Designing a minibinder against phosphoglycolate phosphatase

The target is a phosphoglycolate phosphatase from Gammaproteobacteria, an enzyme that removes the phosphate from 2-phosphoglycolate. The site centres on a helix carrying exposed polar and hydrophobic side chains, together with neighbouring loops. All structures and binding outcomes here come from computation, not experiment.

Target sequence: MHLVMFDIDGTLVDSHGFDGDLFAHAVRLELGVQVDGTWQSYRHVTDSGVLEEVLQQNLSAGERPQAFERVKRRFVGLVQDYIAKRPAGLAPIPGAPQLIKALRSRPGAVVAIATGGWRETAEMKLKAVGIEFGGLPFATSSDATARIDIMRLAEQQARLFGRITRRTYFGDAPWDKKASADLGYDFLAVGTRVEHPRSFDDLSDQESVLSVLGV

Starting binder, 92 residues: MPRRFDRERILRAARELSPEERRNLERFLEAYIKLLEGELRAIPDPADEDWIDRIADFVEEEGFIPREYQGEEGREEALRIARELLRELRRR

Predicted complex (target, then binder):
Amino acid sequence: MHLVMFDIDGTLVDSHGFDGDLFAHAVRLELGVQVDGTWQSYRHVTDSGVLEEVLQQNLSAGERPQAFERVKRRFVGLVQDYIAKRPAGLAPIPGAPQLIKALRSRPGAVVAIATGGWRETAEMKLKAVGIEFGGLPFATSSDATARIDIMRLAEQQARLFGRITRRTYFGDAPWDKKASADLGYDFLAVGTRVEHPRSFDDLSDQESVLSVLGV
Amino acid sequence: MPRRFDRERILRAARELSPEERRNLERFLEAYIKLLEGELRAIPDPADEDWIDRIADFVEEEGFIPREYQGEEGREEALRIARELLRELRRR
């Protein structure tokens, strides 16, 4: 089986215009701490990884578990409210819903999701763009802090569908490329934020994407 | 296409498994059901990490859950089949 694994933000969902800002807002509301969106300075660019560093820098160890839950709950509420104000939903990365559907019907492929977001917001964003994820291997920052550990969990779940002989990760950011290299995954860049020989501006040229995947 | 679903054939094939392999098939079906319900996180790891791949190969070869039920539209039917198979395996 070819494991075809996807990030969400900037890869399946066009969410960079709001997600980071709402995260920073949740941190400010609950902790009074400013986070400016220079995400690459964090050790793990995931919701749990960023929040853990913020808490470590600003609160005592005894305060951190409760503060973590307050910020997470606030962020989930902010994303929920953001989506609720948009009757048309969120914008997908062009072609993403159709590509996921096509791959799910391919006998030689298993689709998986591995995101640096928390599960609650990840599911909201996928639903809001019309991507069906029921029954997919699906790991999030709710499951682990490091992106490579999130990807390992999603791969473990994917083995229920058959022996994995090839692995591809779609991502849009430098940390996606780095995580892929660290795990020995093939990397396919989405958008223009990462310079990579194997890239697509978006996912709308389905025939070309499927051809590169060999599925 | 995979083999057509045949409950009696599948149960005969499962009875040819060793007691350990049969316990692994039960663990596989439990994890698979949780996956389809959206509740799976980590799979409980027995001492033999290869058991997942061996059981997945067996399930595919025997057509335990027909491939046409593994897509987004077949999820509910896959869930029904997996629950039925697990119930039958637990009888003996």
């Amino acid at each position: 089986m070819h494991l075809v694994m996807f990030d969400i933000d900037g890869t399946l969902v066009d969410s960079h215009g709001f997600d980071g800002d709402l995260f920073a807002h949740a941190v400010r509301l609950e902790l009074g701490v400013q986070v400016d969106g220079t995400w690459q300075s964090y050790r793990h660019v995931t919701d749990s990884g960023v929040l853990e560093e913020v808490l470590q820098q600003n609160l005592s160890a005894g305060e951190r578990p409760q503060a973590f839950e307050r910020v997470k709950r606030r962020f989930v509420g902010l994303v929920q409210d953001y989506i609720a104000k948009r009757p048309a939903g969120l914008a997908p990365i062009p072609g993403a819903p159709q590509l996921i559907k096509a791959l799910r019907s391919r006998p030689g492929a298993v689709v998986a999701i591995a995101t640096g977001g928390w599960r609650e917001t990840a599911e909201m964003k996928l639903k809001a763009v019309g991507i069906e994820f029921g029954g997919l291997p699906f790991a999030t920052s709710s499951d682990a802090t490091a992106r490579i550990d999130i990807m390992r969990l999603a791969e473990q779940q994917a083995r229920l569908f058959g022996r994995i002989t090839r692995r591809t990760y779609f991502g849009d950011a430098p940390w996606d490329k780095k995580a892929s290299a660290d795990l020995g995954y093939d990397f396919l860049a989405v958008g223009t934020r990462v310079e990579h020989p194997r890239s697509f501006d978006d996912l709308s040229d389905q025939e070309s994407v499927l051809s590169v995947l060999g599925v | 296409m995979p083999r057509r679903f045949d409950r009696e054939r599948i149960l005969r094939a499962a009875r040819e498994l060793s007691p350990e392999e049969r316990r692994n098939l039960e663990r596989f079906l439990e994890a698979y059901i949780k996956l389809l319900e959206g509740e799976l996180r980590a799979i409980p790891d027995p001492a033999d990490e290869d058991w997942i791949d061996r059981i997945a190969d067996f399930v595919e070869e025997e057509g335990f859950i027909p491939r046409e039920y593994q897509g987004e539209e077949g999820r509910e039917e896959a869930l029904r089949i997996a629950r039925e198979l697990l119930r039958e395996l637990r009888r003996r």

Initially, the binder's second helix covers target Leu160 and Phe161, the following loop meets target Gln156 and Gln157, and the third helix offers aspartates to target Arg159 and Arg163. Each step alters the binder and is compared with the baseline, the best design so far.

Step 1 is F28S/L36H. Binder Phe28 rests on target Leu160, and Leu36 only grazes target Gly135. Predicted affinity is severely compromised. The binder shifts: Ser28 hydrogen-bonds to target Gln156 and His36 meets Gly135 and Leu136, but binder Leu35 leaves Leu160. The new polar contacts probably cannot replace the lost hydrophobic cover.

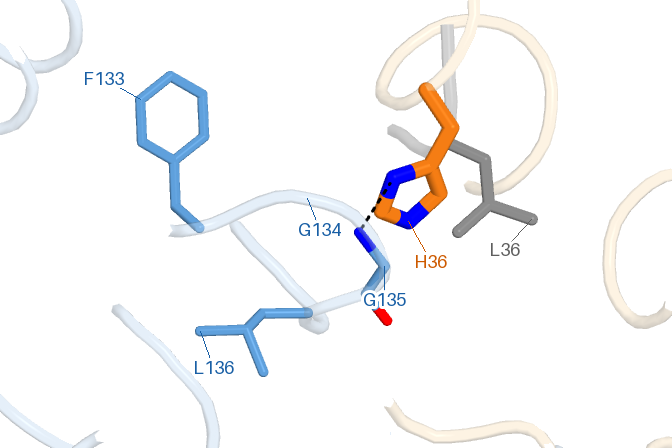
L36H near target Gly135 and Leu136, with the old binder overlaid on the new pose, the old side chain gray, the new orange and target residues blue. Throughout, dashed lines are the polar contacts of just the one model drawn; a bond that most other predictions lack is treated as absent in the text.

Step 2 is F28Y/I43R/R67A/R75A. In the baseline, Phe28 touches target Leu160, Ile43 touches Gln156 and Leu160, Arg67 bonds to the Pro107 backbone, and Arg75 lies against Gly134. The predicted verdict is a greatly impaired binder. Tyr28 keeps Leu160, but Arg43 moves to target Leu153, the alanines contribute almost nothing, and the shifted binder loses salt bridges to Asp143 and Arg163. Several supports seem to weaken together.

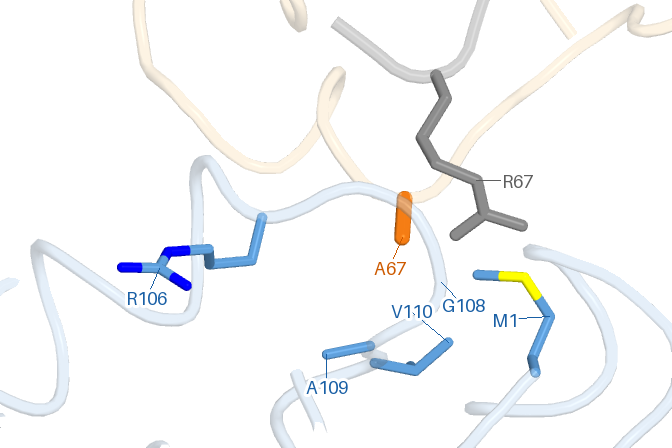
R67A near target Met1, Arg106 and Gly108, with the old binder overlaid on the new pose.

Step 3 is L35R/L40K/D57R/R75I. Binder Leu35 covers target Gln157, Leu160 and Phe161, Leu40 contacts Gln157, Asp57 pairs with Arg163, and Arg75 touches Gly134. This mutant is expected to bind far less avidly than the baseline. No reliable binding arrangement emerges. Plausibly, charge is costly on the hydrophobic patch, and Arg57 repels target Arg163.

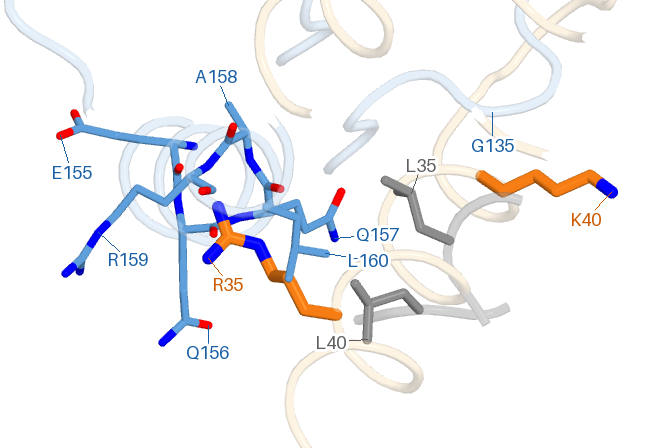
L35R/L40K near target Gln157 and Leu160, with the variant overlaid on the earlier pose.

Step 4 is E16R/I43V/E49P/G71S. Binder Glu16 has no lasting target contact, Ile43 touches target Gln156 and Leu160, Glu49 bonds through its backbone to Arg159, and Gly71 brushes Arg104. The modelled hold becomes tighter, and this design becomes the baseline. Val43 lies against Gln156 and Gln157, Pro49 keeps the Arg159 bond, and Arg16 stays clear. Binder Ser71 and Gln70 both gain backbone hydrogen bonds to target Arg104. This added anchor may explain the gain, though no change is tested alone.

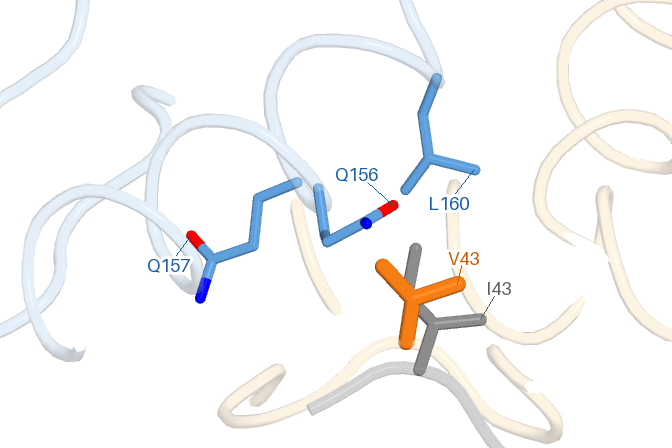
I43V beside target Gln156, Gln157 and Leu160.

Step 5 is V59I/R67E. Binder Val59 makes no regular target contact, while Arg67 now bonds to the backbone of target Phe161. The variant is predicted to bind better, and both changes carry forward. Ile59 stays off the interface, and Glu67 touches target Met1 and bonds to the Gly108 backbone. Binder Pro66 gains Phe161, and Gln70 bonds to the Ala109 backbone, suggesting that the fourth helix sits more snugly.

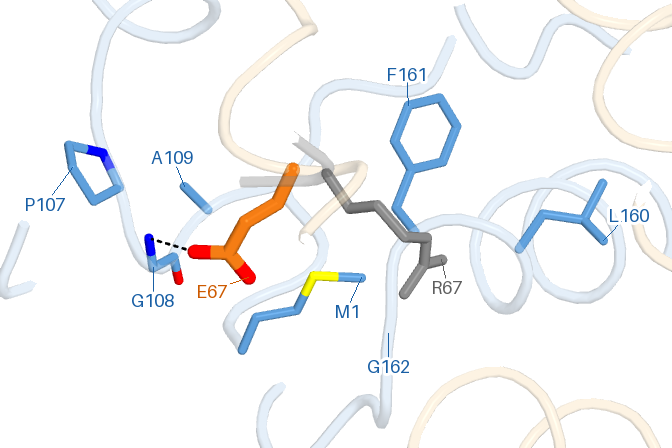
R67E near target Met1, Gly108 and Phe161.

Step 6 is F28L/L35I. Binder Phe28 rests on target Leu160, while Leu35 spans Pro137, Gln157, Leu160 and Phe161. Computed affinity falls sharply. Leu28 still meets Leu160, but Ile35 misses Pro137, binder Ala31 leaves Leu160, and binder Arg41 loses its bond to Gln157. Both replacements are hydrophobic, so shape probably matters: leucine is smaller than phenylalanine, and isoleucine branches nearer the backbone than leucine.

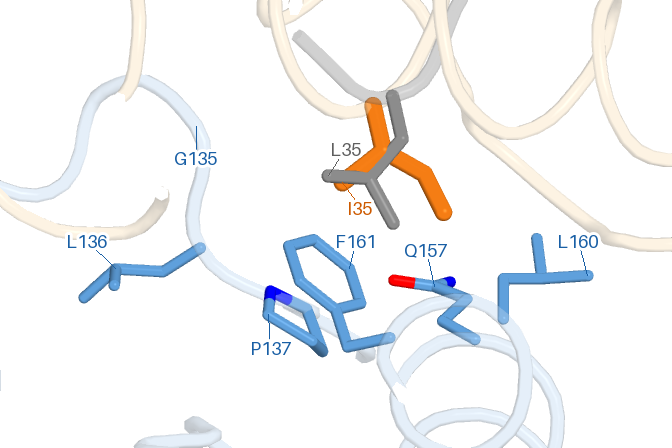
L35I among target Pro137, Gln157, Leu160 and Phe161.

Step 7 is Y32H/I52L/D53H/D57N. Binder Tyr32 touches target Phe161, Ile52 touches Arg159 and Leu160, Asp53 pairs with Arg159 and Arg163, and Asp57 pairs with Arg163. The prediction is a much poorer binder. His32 keeps Phe161 and His53 touches Arg163, but Leu52 only skims the surface and Asn57 disengages. The aspartates' salt bridges vanish, a likely cost opposite such positive side chains.

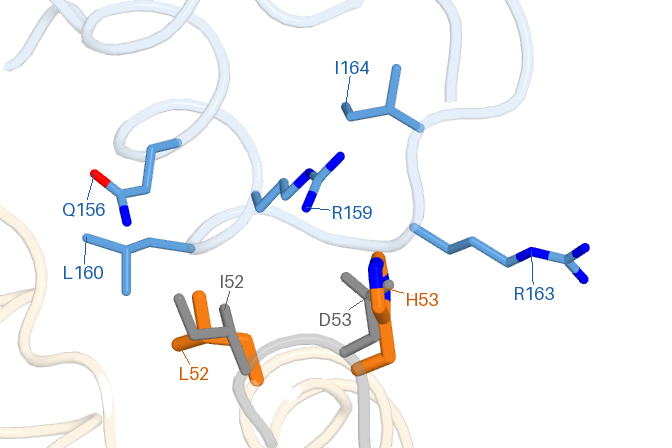
D53H/I52L facing target Arg159, Leu160 and Arg163.

Step 8 is I10L/S18P/A47S/E67R. Only binder Glu67 has lasting target contacts, with Met1 and Gly108. This mutant should bind more avidly, by prediction, and becomes the baseline. The restored Arg67 lies against target Met1, Pro107 and Phe161 and bonds to the Pro107 backbone, while the other new residues stay clear. Its longer side chain may help. However, opposite swaps at position 67 have each accompanied a gain, so the contacts do not settle the cause.

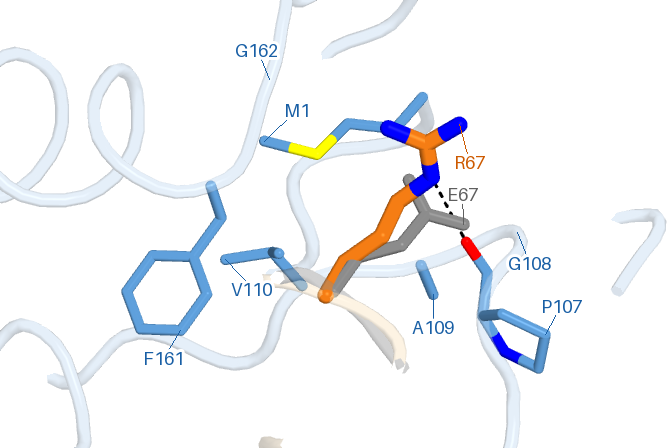
E67R near target Met1, Pro107 and Phe161.

Step 9 is L35K/E68S. Binder Leu35 now reaches target Gly135, Pro137, Gln157, Leu160 and Phe161, and Glu68 touches Pro107. The predicted hold is much looser. Lys35 hydrogen-bonds to Gln157 and the Leu136 backbone but gives up Pro137 and Leu160, and Ser68 loses Pro107. Those bonds probably fail to repay the cost of placing a charge among nonpolar groups.

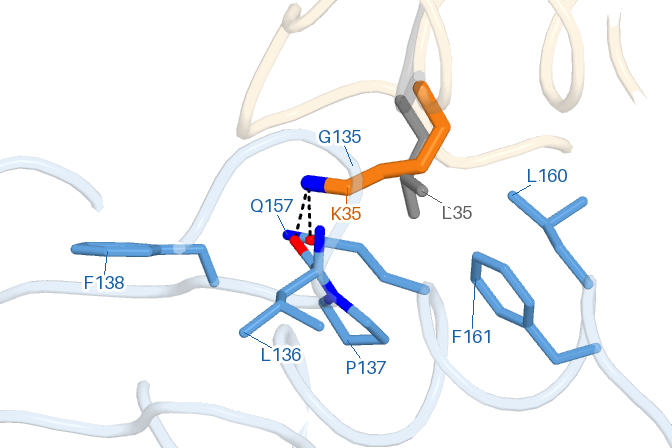
L35K among target Leu136, Pro137, Gln157 and Phe161.

Step 10 is Y32V/P49W/A56T/Q70W. Binder Tyr32 touches target Phe161, Pro49 touches Arg159, and Ala56 touches Gly162. Gln70 contacts Val110 and Phe161 and hydrogen-bonds with Arg104 and Ala109. The variant is expected to bind far worse. Trp49 and Thr56 broaden their contacts, but Val32 loses Phe161, and Trp70 keeps only Phe161. Added bulk apparently cannot offset the lost aromatic contact and hydrogen bonds.

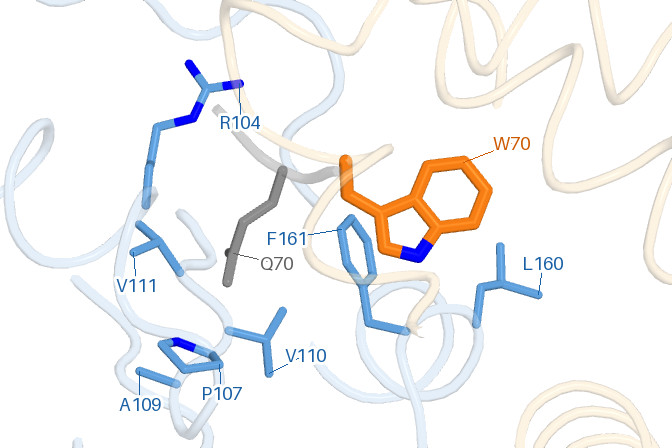
Q70W near target Arg104, Ala109, Val110 and Phe161.

Step 11 is Q70K/S71E. Binder Gln70 bonds to target Arg104 and Ala109, and Ser71 shares a backbone hydrogen bond with Arg104. Predicted affinity is compromised. Lys70 keeps both bonds and adds one to the Arg106 backbone, but Glu71 trades its bond for contact with Ser105. Binder Leu35 also slips off Gly135 and Pro137. These losses may outweigh the extra bond.

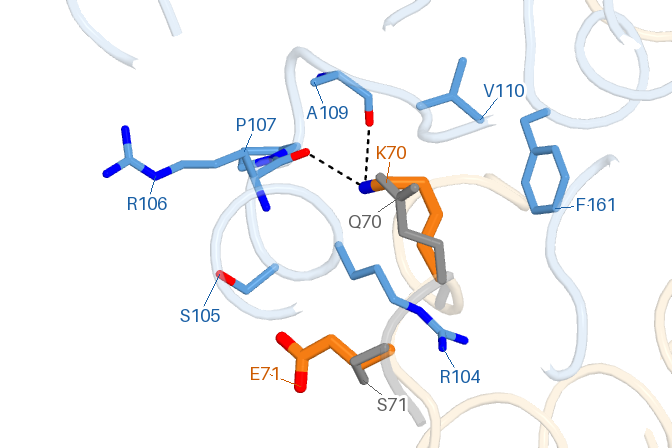
Q70K/S71E beside target Arg104, Ser105, Arg106 and Ala109.

Step 12 is L40R/R75Q. Binder Leu40 touches and hydrogen-bonds to target Gln157, and Arg75 lies against Gly134. The computed verdict is an impaired binder. Gln75 bonds to target Arg104 and Gly134, while Arg40 bonds to Ser142 and pairs with Asp143. Binder Arg41 loses both Asp143 and Gln157, so the new salt bridge seems merely to replace an existing one while the loop lets go of Gln157.

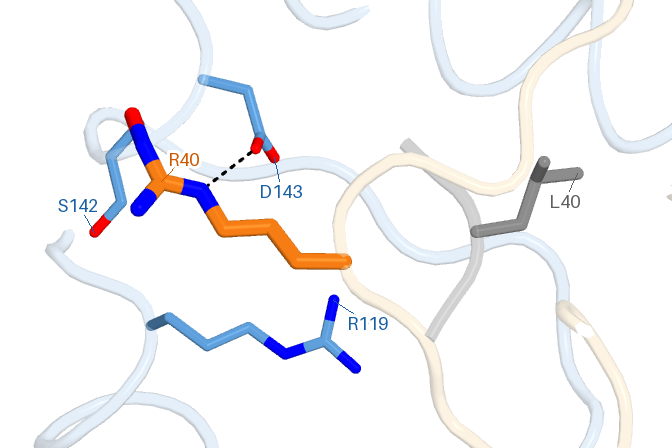
L40R near target Arg119, Ser142 and Asp143, with the old binder overlaid on the new pose.

Step 13 is A42E/A56M/E68D/R75F. Binder Ala42 grazes target Leu153, Ala56 touches Gly162, Glu68 touches Pro107, and Arg75 touches Gly134. This mutant is predicted to bind about as well as the baseline, which is retained. Glu42 settles against Leu153, Met56 adds Leu160 and Phe161, and Phe75 adds Gly135. Meanwhile Asp68 draws back from Pro107 and binder Ala31 leaves Leu160. Gains and losses may cancel, or these positions may simply be tolerant.

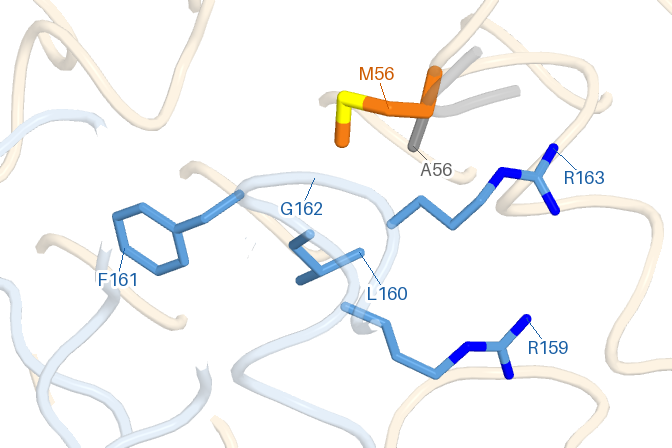
A56M beside target Leu160, Phe161 and Gly162.

Step 14 is L35P/L40P/R41E/R67L. Binder Leu35 covers the patch around target Leu160, Leu40 and Arg41 bond to Gln157, Arg41 pairs with Asp143, and Arg67 contacts Met1, Pro107 and Phe161. The modelled hold is far looser, and no trustworthy pose is found. Proline could distort the second helix and its loop, and Glu41 could repel target Asp143.

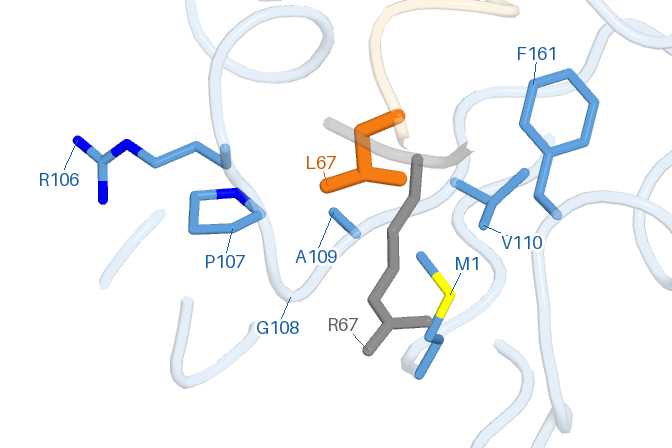
R67L near target Met1, Pro107 and Phe161.

Step 15 is I52E/D57E. Binder Ile52 leans on target Arg159, and Asp57 pairs with Arg163. The variant is predicted to bind worse. Glu52 touches Arg159 without forming a salt bridge, Glu57 loses Arg163, and binder Ser71 loses its bond to Arg104. Complementary charge seems to help only when the side chain places it suitably.

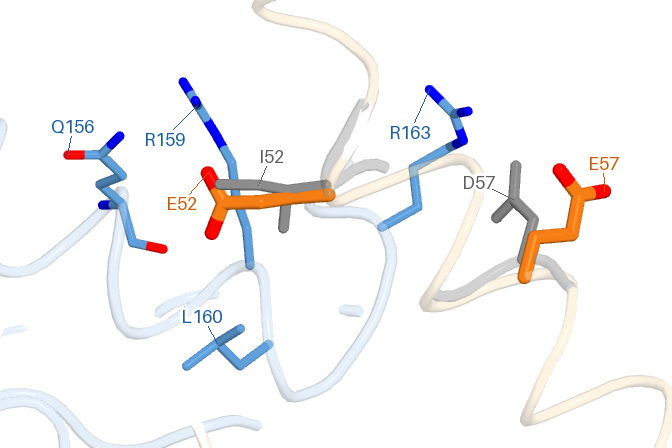
I52E/D57E facing target Arg159 and Arg163.

The best design overall comes from step 8. It carries I10L/E16R/S18P/I43V/A47S/E49P/V59I/G71S, with position 67 back at arginine. It has a confidently modelled interface and is predicted to bind far better than the start.

Final binder: MPRRFDRERLLRAARRLPPEERRNLERFLEAYIKLLEGELRAVPDPSDPDWIDRIADFIEEEGFIPREYQSEEGREEALRIARELLRELRRR

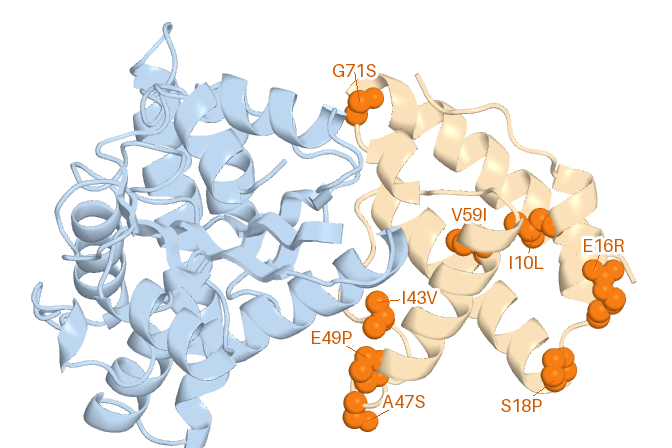
The whole final complex, with the target pale blue, the binder pale orange and side chains that differ from the start as orange spheres.

What does this target want? Because changes come in groups, each preference is an inference. The predictions favor close-fitting hydrophobic cover over target Leu160 and Phe161, from aromatic rings at binder positions 28 and 32 and leucine at 35. They favor aspartates at binder 53 and 57 opposite the target's Arg159 and Arg163, with isoleucine at 52. In the binder's loop, Leu40 and Arg41 hold target Gln157, and Arg41 also pairs with Asp143. Binder Gln70 and Ser71 supply hydrogen bonds around target Arg104 and Ala109, while position 67 accommodates arginine or glutamate.

The predictions argue against charge, proline or even isoleucine at binder 35, a second positive residue at 40, tryptophan at 70, and neutralizing, reversing or lengthening the aspartates. Above all, they disfavor buying new contacts at the price of these existing ones.